# Reshaping a nanobody interface with a HicB-like antitoxin

The target was a protein from Enterobacteriaceae containing a HicB-like antitoxin domain, of the kind found in bacterial toxin-antitoxin systems. Its binding site combined a short strand, a neighboring helix and several loops, with both hydrophobic and acidic surfaces.

Target sequence: MRYPVTLTPAPEGGYMVSFVDIPEALTQGETVAEAMEAAKDALLTAFDFYFEDNELIPLPSPLNSHDHFIEVPLSVASKVLLLNAFLQSEITQQELPRRIGNPNVVNPK

Starting nanobody (VHH) sequence: EVQLVESGGRLVRTGGSLRLSCAASGFTVNDYTMGWFRQAPGKEREVVAAIYRNSSRLWHADFVKGRFTISRDNAKNTVYLQMNSLKPEDTAVYYCAALNITPRRPTEEQVDYWGQGTQVTVSS

Co-folded model of the target and the binder:
């Protein structure tokens, strides 16, 4: 699970960090290395808005060659996928009054 | 006693740059979500940018679109707004704000403390 990162040079020096997939993950850094460290923190903490609001977390857009990216730690990636799976199960229950197959998915802990 | 003191507002030409400062006392700026709001004549106060508490994560309004940058200096207990490529429509009183929450989008109703404001005027 790797999210592409946009580094935009600032006129006063340094880089503005943005994510096409996660608009809440906006930050900055003085060097590319510092900007990428800030990008990781910004991405992971931005997921908290989605968890708190019970919103589907956008999955990563495709990477181009030479794109900067943040790889999400496995523990966090698992939480993202579980949230999205739970929310999709609830949408399906609301949209399909008559289901084919298994009962409702239990909310993970 | 909590105080937020803005400075740096002045007259600048279109396309110019300006840096606003907000010196805080009575609290640590890193413990609050710090923001800049603005109010143009005859308009409601609107959020411009914010920097989230205990984080480097930022929020910017769409209308700033890479022109304005908020930053925090914890050693000076001060927040800055760097404004580049200024336009006449950026003319407003700019307010520093402190929020004791981490909102997805900062709103004026969520502000716990306001500064007195500093006037920015952009001439054509």
């Amino acid at each position: 699970m790797r999210y592409p990162v946009t580094l935009t040079p600032a006129p006063e020096g340094g880089y503005m960090v943005s994510f096409v997939d996660i608009p809440e993950a906006l930050t900055q850094g003085e060097t590319v290395a510092e900007a990428m460290e800030a990008a990781k923190d910004a991405l992971l903490t931005a997921f908290d808005f989605y968890f708190e609001d019970n919103e589907l977390i956008p999955l990563p857009s495709p990477l181009n060659s030479h794109d900067h990216f943040i790889e999400v730690p496995l523990s966090v990636a698992s939480k993202v996928l579980l949230l999205n799976a739970f929310l999709q199960s609830e949408i399906t229950q609301q949209e399909l009054p008559r289901r084919i197959g298994n009962p409702n998915v239990v909310n993970p802990k | 006693e909590v105080q937020l003191v803005e400075s740096g507002g002045r007259l600048v030409r279109t396309g110019g740059s300006l840096r606003l400062s907000c010196a805080a006392s009575g609290f640590t700026v890193n413990d609050y979500t710090m923001g800049w709001f603005r109010q143009a004549p005859g308009k409601e106060r609107e959020v411009v940018a914010a920097i989230y508490r205990n984080s480097s994560r930022l929020w910017h309004a769409d209308f700033v679109k890479g022109r304005f940058t908020i930053s925090r200096d914890n050693a000076k207990n001060t927040v800055y707004l760097q404004m580049n490529s200024l336009k006449p429509e950026d003319t407003a009183v700019y307010y520093c704000a402190a929020l004791n929450i981490t909102p997805r989008r900062p709103t004026e109703e969520q502000v716990d403390y306001w500064g007195q404001g500093t006037q920015v005027t952009v001439s054509s």

All structures and effects described here were predicted by a model, and none was tested in the laboratory. Numbering is sequential along each chain and follows no antibody scheme.

The starting binder lay with its CDR2 loop against target Leu26, Thr27 and Gln28 and the nearby helix. CDR3 reached target Phe49 and the acidic Glu24, Asp53 and Glu55, and the framework added contacts. Each trial mutated the best design so far, called the parent, and was compared with it. Mutations always refer to the binder.

## Where the CDR loops met the target helix

Trial 1 combined p.Arg57Leu in CDR2 with p.Pro103Tyr in CDR3. Arg57 had rested against target Ala42 and Phe49 and hydrogen-bonded to Thr45, while Pro103 had only grazed Phe49. The modelled interface improved, and this design became the parent.

Leu57 nestled among target Ala25, Ala42, Thr45, Ala46 and Phe49, and Tyr103 leaned on Phe49. Binder Ser55 gained a hydrogen bond to target Thr45, and binder Ser56 met Ala38, although a hydrogen bond to target Thr27 and contacts with Met16 were lost. This largely nonpolar patch probably suited leucine better than charged arginine, but neither mutation could be credited alone.

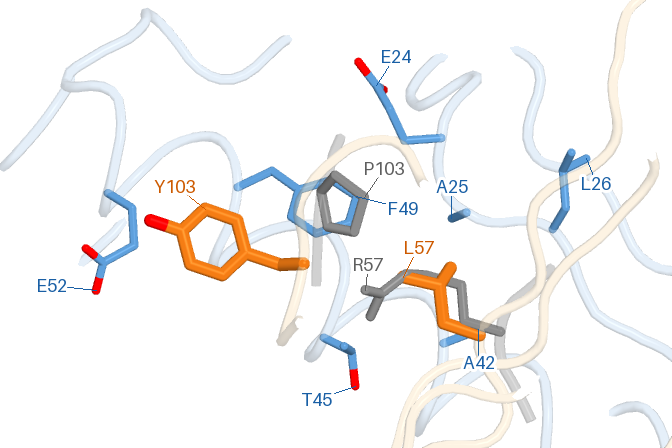
Mutations p.Arg57Leu and p.Pro103Tyr beside target Ala25, Ala42, Thr45 and Phe49, with old side chains gray, new ones orange and target residues blue. These views use one predicted model apiece and draw its polar contacts as dashes; the discussion ignores those that don't recur across predictions.

Trial 2 made p.Leu57Tyr, replacing the leucine that lay among target Ala25, Ala42, Thr45, Ala46 and Phe49. The variant ranked worse. Tyrosine touched the same residues, suggesting that the fit of the side chain mattered more than simply reaching the patch.

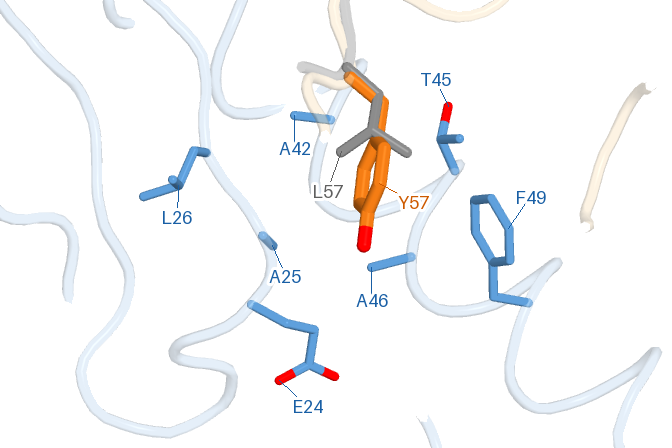
Mutation p.Leu57Tyr among target Ala25, Ala42, Thr45, Ala46 and Phe49.

## The strand edge, the helix and the acidic patch

Trial 3 paired p.Leu58Val with p.Arg104Tyr. Leu58 had lain against target Leu26 and Thr27, sharing a backbone-to-backbone hydrogen bond with Leu26, and in this parent Arg104 had formed a salt bridge with target Asp53. The predicted effect was strongly negative. No reliable binding arrangement emerged, so new contacts could not be assigned. Shortening the leucine, removing the positive charge or both could have been responsible.

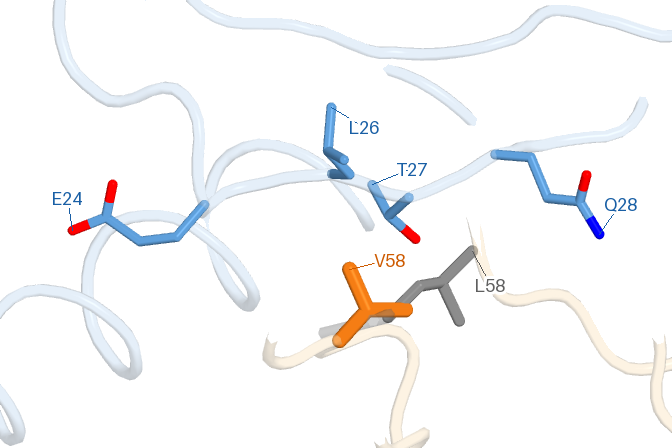
Mutation p.Leu58Val next to target Leu26, Thr27 and Gln28.

In trial 4, p.Leu57Val and p.Arg104Lys altered the leucine on the target's alanine-rich patch and the arginine paired with target Asp53. The design came out far behind in the prediction, and its placement was uncertain. Both mutations preserved chemical class, but valine is shorter than leucine, and lysine lacks arginine's broad hydrogen-bonding tip. Either difference might have mattered.

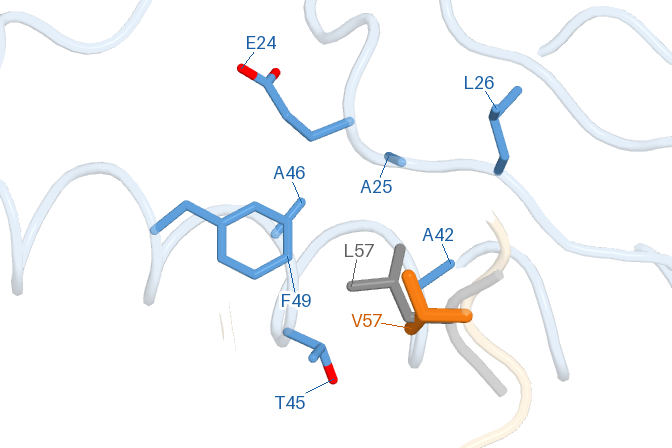
Mutation p.Leu57Val facing target Ala25, Ala42, Ala46 and Phe49.

Trial 5 introduced p.Leu57Thr and p.Leu58Val, changing the adjacent leucines that had covered the target helix and target Leu26 and Thr27. The calculation strongly disfavored the pair and gave no dependable complex. Both replacements are shorter and branch next to the backbone, so they may have left these surfaces poorly covered.

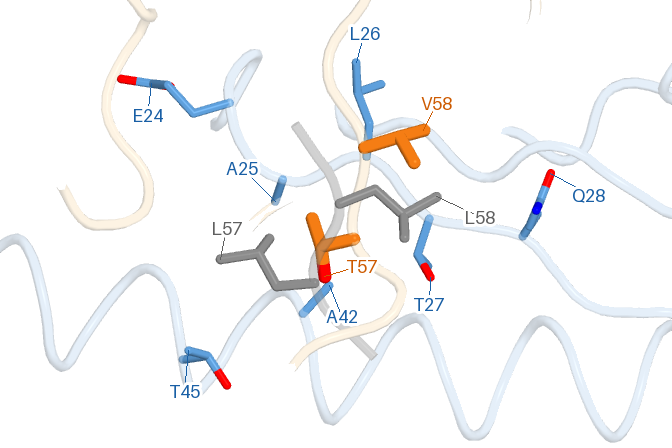
Mutations p.Leu57Thr and p.Leu58Val near target Ala25, Leu26, Thr27 and Ala42.

Trial 6 tested p.Leu57Phe alone, where leucine had touched the target's alanines, Thr45 and Phe49. It ranked far worse, with no trustworthy placement of the binder. Together with the tyrosine result, this suggested that a rigid ring fitted poorly, although the contacts did not explain why phenylalanine cost more.

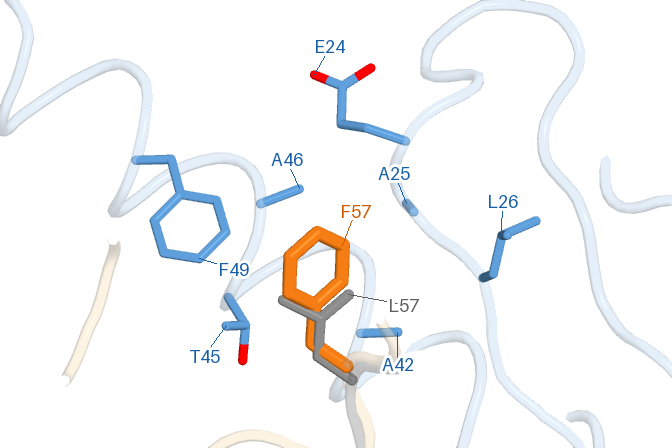
Mutation p.Leu57Phe beside target Ala25, Ala42, Thr45 and Phe49.

Trial 7 brought together p.Ser55Glu and p.Ser56His. Ser55 had hydrogen-bonded to target Asp41 and Thr45. Ser56 had sat against target Ala38 and bonded to Asp41, with its backbone also bonding to Thr27 and Asp41. The modelled interface deteriorated sharply, leaving the binding geometry unresolved. Glutamate may have been repelled by target Asp41, and histidine may have crowded the helix.

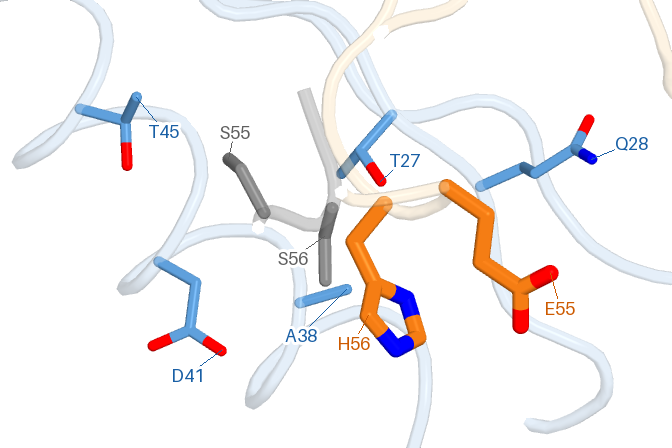
Mutations p.Ser55Glu and p.Ser56His near target Thr27, Ala38, Asp41 and Thr45.

In trial 8, p.Leu58Thr replaced the leucine lying along target Leu26 and Thr27. The predicted effect was large and negative. Threonine kept the backbone pairing with Leu26 and added a hydrogen bond to that residue's backbone, but the leucine's packing disappeared. An extra polar bond apparently could not make up for the lost nonpolar contact.

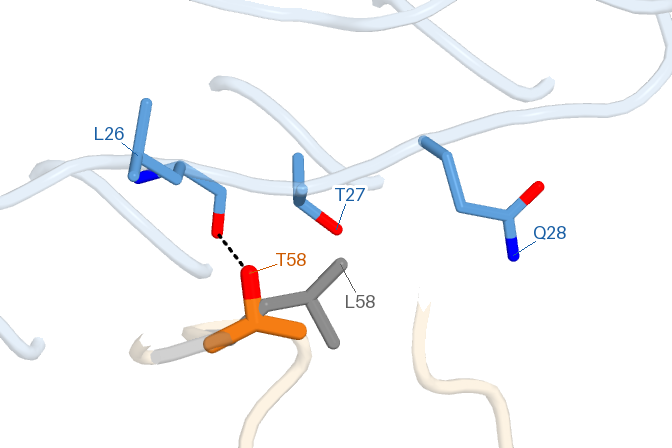
Mutation p.Leu58Thr alongside target Leu26, Thr27 and Gln28.

Trial 9 combined p.Leu57Phe with p.Tyr103Gly. Leu57 had occupied the alanine-rich patch, and both old residues had touched target Phe49. This variant fell far behind the parent in the prediction. Phe57 retained the leucine's partners and also reached target Glu24, while Gly103 hardly met Phe49. Since phenylalanine alone had already been strongly disfavored, the cost of removing the tyrosine remained unclear.

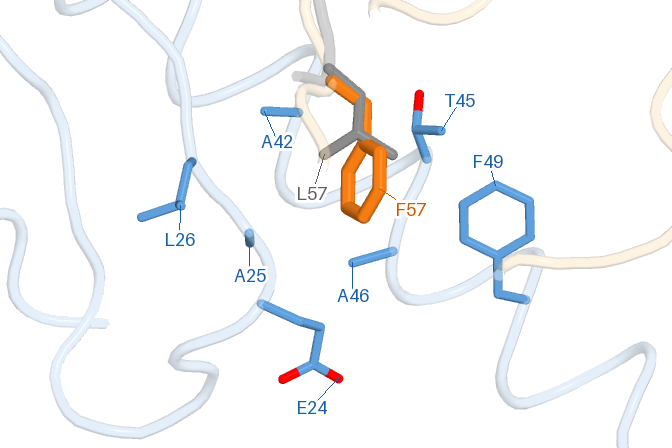
Mutation p.Leu57Phe with target Glu24, Ala25, Ala42 and Phe49.

Trial 10 made p.Ser56Asn and p.Leu58Tyr, at the serine beside target Ala38 and Asp41 and the leucine on target Leu26 and Thr27. The design ranked far worse, and the model could not settle on a complex. Both side chains grew, so either might have obstructed the close approach needed for CDR2's backbone hydrogen bonds.

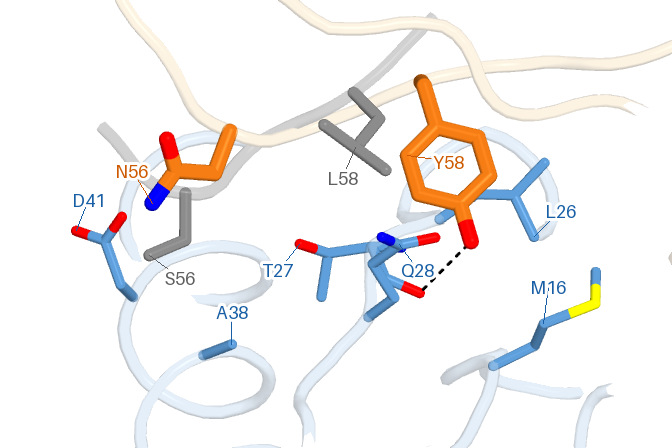
Mutations p.Ser56Asn and p.Leu58Tyr near target Leu26, Thr27, Ala38 and Asp41.

## The rim and center of the CDR2 contact

Trial 11 introduced p.Asn54Arg at a position that had made no consistent contact with the target. The calculation favored it, and it was carried into the new parent. Arg54 only brushed target Asp41. Attraction to this acidic surface was a possible reason, but so faint a contact offered little explanation.

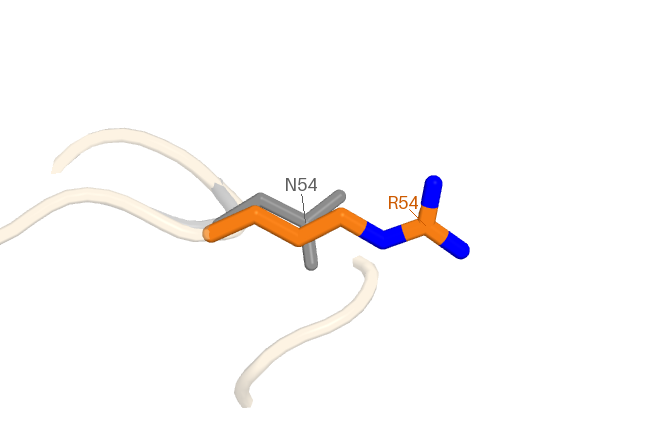
Mutation p.Asn54Arg, with no target residue close enough to be drawn.

Trial 12 paired p.Ser55Asp with p.Leu57Ile. Ser55 had bonded to target Asp41 and Thr45, and Leu57 had contacted target Ala25, Ala42, Thr45 and Phe49. The modelled interface deteriorated greatly, and no convincing arrangement remained. Aspartate, like glutamate earlier, may have placed a negative charge too near Asp41. Isoleucine's different branching could also have spoiled the fit.

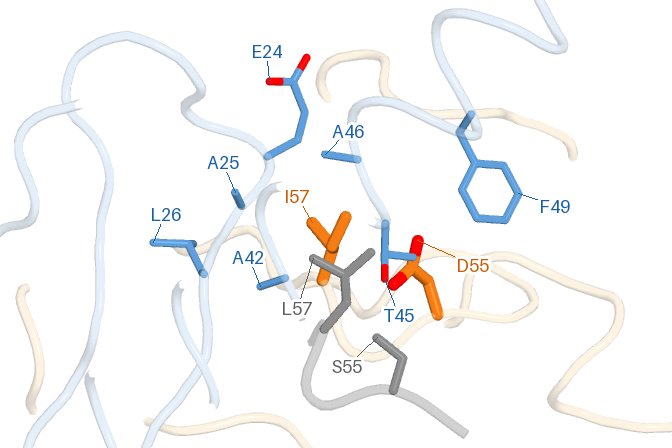
Mutations p.Ser55Asp and p.Leu57Ile with target Ala25, Ala42, Thr45 and Phe49.

In trial 13, p.Leu58Ser exchanged the side chain covering target Leu26 and Thr27 for a small polar one. It was heavily disfavored by the calculation, which could not place the binder with confidence. As with threonine, the likely cause was the loss of hydrophobic surface against the strand edge.

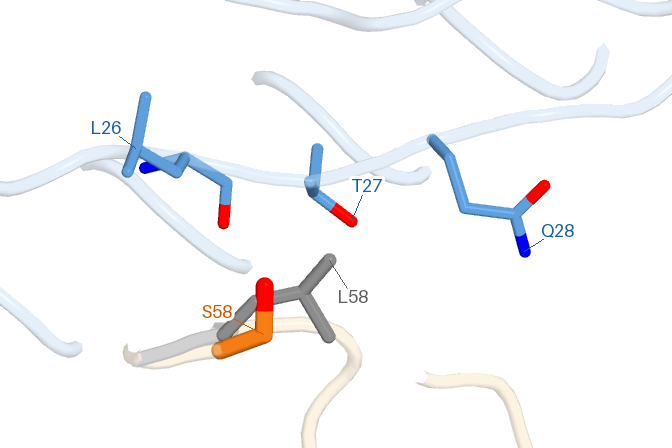
Mutation p.Leu58Ser, laid onto the parent's pose, beside target Leu26, Thr27 and Gln28.

## CDR3 and the periphery of the interface

Trial 14 tested p.Arg104His. In this parent, Arg104 had formed salt bridges with target Glu24, Asp53 and Glu55 while resting on Phe49. The variant came out behind in the prediction. His104 only skimmed Phe49 and Asp53, although binder Tyr103 regained a contact with Phe49 that this parent lacked. Shorter and mostly neutral, histidine was probably unable to engage the acidic cluster.

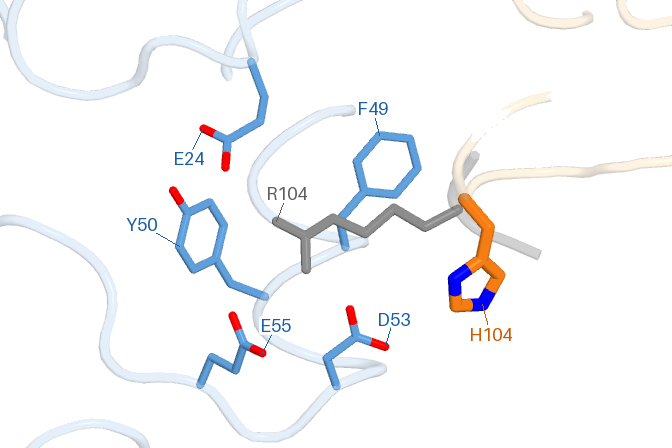
Mutation p.Arg104His facing target Glu24, Phe49, Asp53 and Glu55.

Trial 15 combined the reversion p.Arg54Asn with p.Pro106Ile in CDR3. Arg54 had lightly touched target Asp41, and Pro106 had lacked any lasting target contact. The predicted effect was positive, and the variant became the parent.

Asn54 grazed target Asp41, Ile106 made no persistent contact, and binder Leu58 gained packing against target Gln28. This design differed from the lower-ranked design of trial 1 only at position 106, which pointed to isoleucine as a useful change. It may have acted indirectly through the shape or flexibility of CDR3, but the contacts did not establish a mechanism.

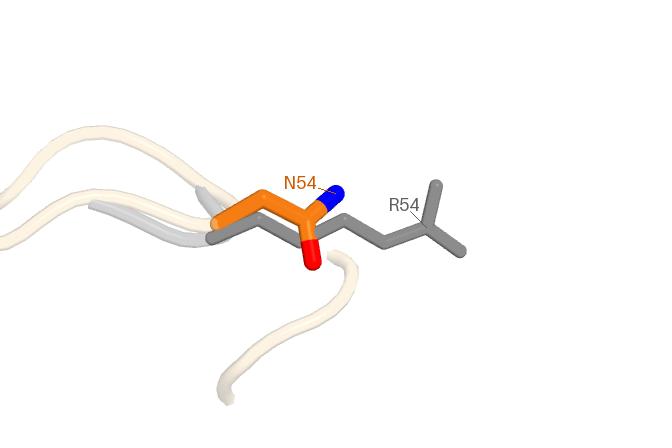
Mutation p.Arg54Asn, with no target residue near enough to appear.

Trial 16 made p.Arg104Phe, again replacing the arginine that had engaged target Glu24, Asp53, Glu55 and Phe49. It ranked far worse. The ring lay against Glu24 and Phe49 but could form no salt bridges. Like histidine, it supported the inference that this position needed a positive charge as well as packing.

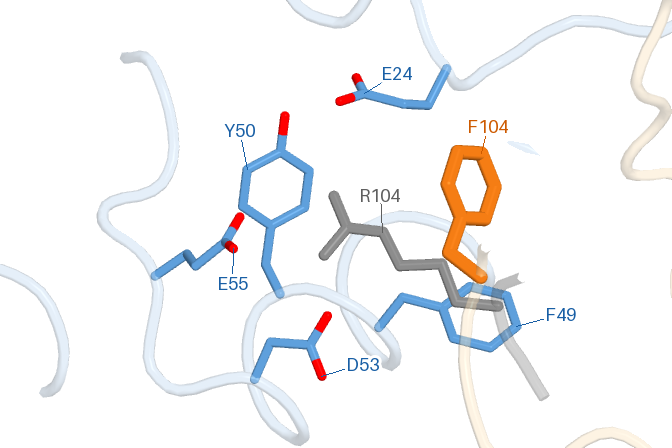
Mutation p.Arg104Phe among target Glu24, Phe49, Asp53 and Glu55.

## Along the helix from target Ala38 to Phe49

Trial 17 joined p.Tyr52Phe to p.Ser56Leu. Tyr52 had leaned on target Phe49, while Ser56 had touched target Ala38 and bonded to Thr27 and Asp41. The calculation strongly disfavored the combination. Phe52 still met Phe49, and Leu56 preserved the packing and backbone bonds, but the side-chain hydrogen bond to Asp41 vanished. In the binder framework, Thr69 lost contact with target Gln28 and Gln82 with target Glu12. Loss of the serine hydroxyl was a plausible cause, though a contribution from position 52 could not be excluded.

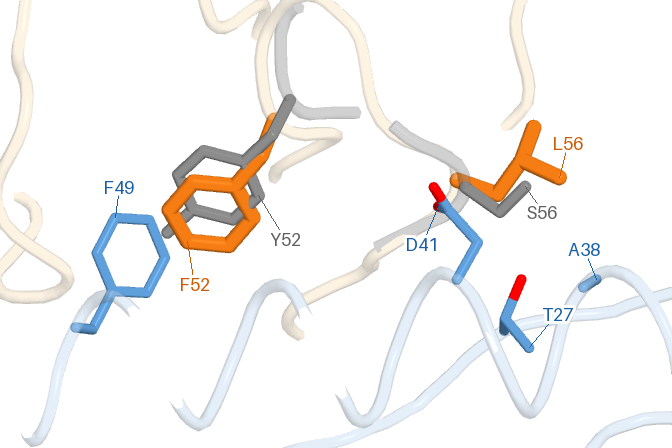
Mutations p.Tyr52Phe and p.Ser56Leu beside target Thr27, Ala38, Asp41 and Phe49.

In trial 18, p.Ser56Trp and p.Arg104Asn replaced the serine bonded to target Asp41 and the arginine at the acidic cluster. The modelled interface deteriorated severely, and the binder shifted on the target. Trp56 kept its backbone bonds but lost the packing against target Ala38 and Asp41 and the side-chain bond. Asn104 touched target Phe49 without salt bridges, and binder Thr69 parted from target Met16 and Gln28. Added bulk and lost charge may both have contributed.

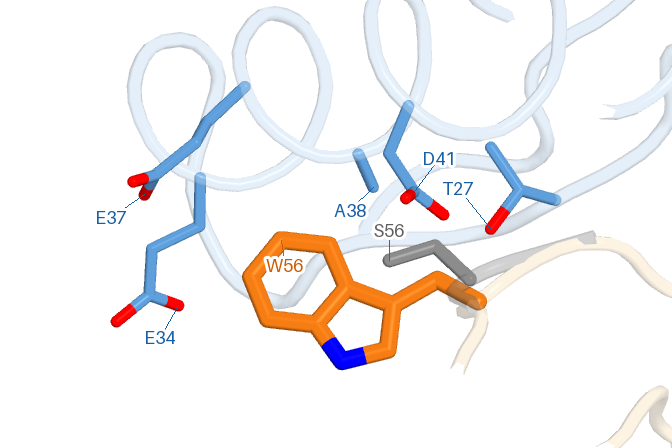
Mutation p.Ser56Trp near target Thr27, Glu34, Glu37, Ala38 and Asp41.

## The whole interface

The best design came from trial 15 and ranked far better than the starting nanobody, with a confidently predicted interface. It carried p.Arg57Leu, p.Pro103Tyr and p.Pro106Ile, with position 54 back at its original asparagine.

Final nanobody sequence: EVQLVESGGRLVRTGGSLRLSCAASGFTVNDYTMGWFRQAPGKEREVVAAIYRNSSLLWHADFVKGRFTISRDNAKNTVYLQMNSLKPEDTAVYYCAALNITYRRITEEQVDYWGQGTQVTVSS

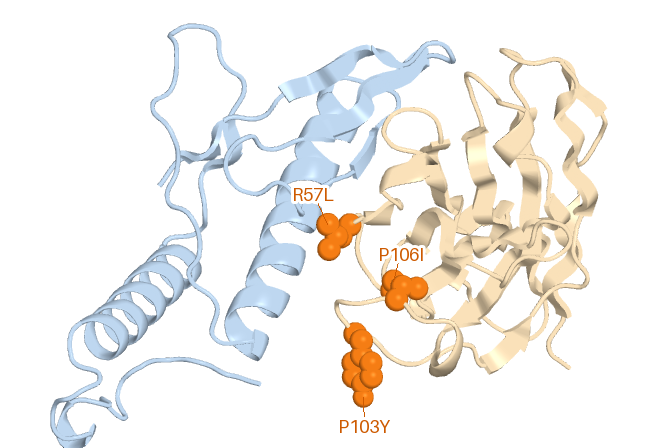
The final complex, with the target pale blue, the binder pale orange and the side chains that differ from the start as orange spheres.

For this target, the predictions favored a closely fitted CDR2. Binder Ser55 and Ser56 supplied small hydroxyl-bearing side chains beside target Asp41 and Thr45. Binder Leu57 covered the alanine-rich patch next to target Phe49, and binder Leu58 combined backbone pairing to target Leu26 with packing along the strand. In CDR3, the long, positively charged Arg104 was preferred against target Glu24, Asp53 and Glu55. Around this core, binder Tyr52 met target Phe49, and framework Thr69, Gln82 and Asn84 reached the surface formed by target Glu12, Met16 and Gln28. Binder Tyr103 and Ile106 were retained, though neither was a main contact in the final model.

The clearest changes to avoid, according to predictions for single mutations in the binder, were aromatic rings at 57, small polar side chains at 58, and histidine or phenylalanine at 104. Acidic residues at 55, larger residues at 56, side chains branching next to the backbone at 57 and lysine at 104 were also disfavored, but only alongside other mutations, so those cautions were less certain.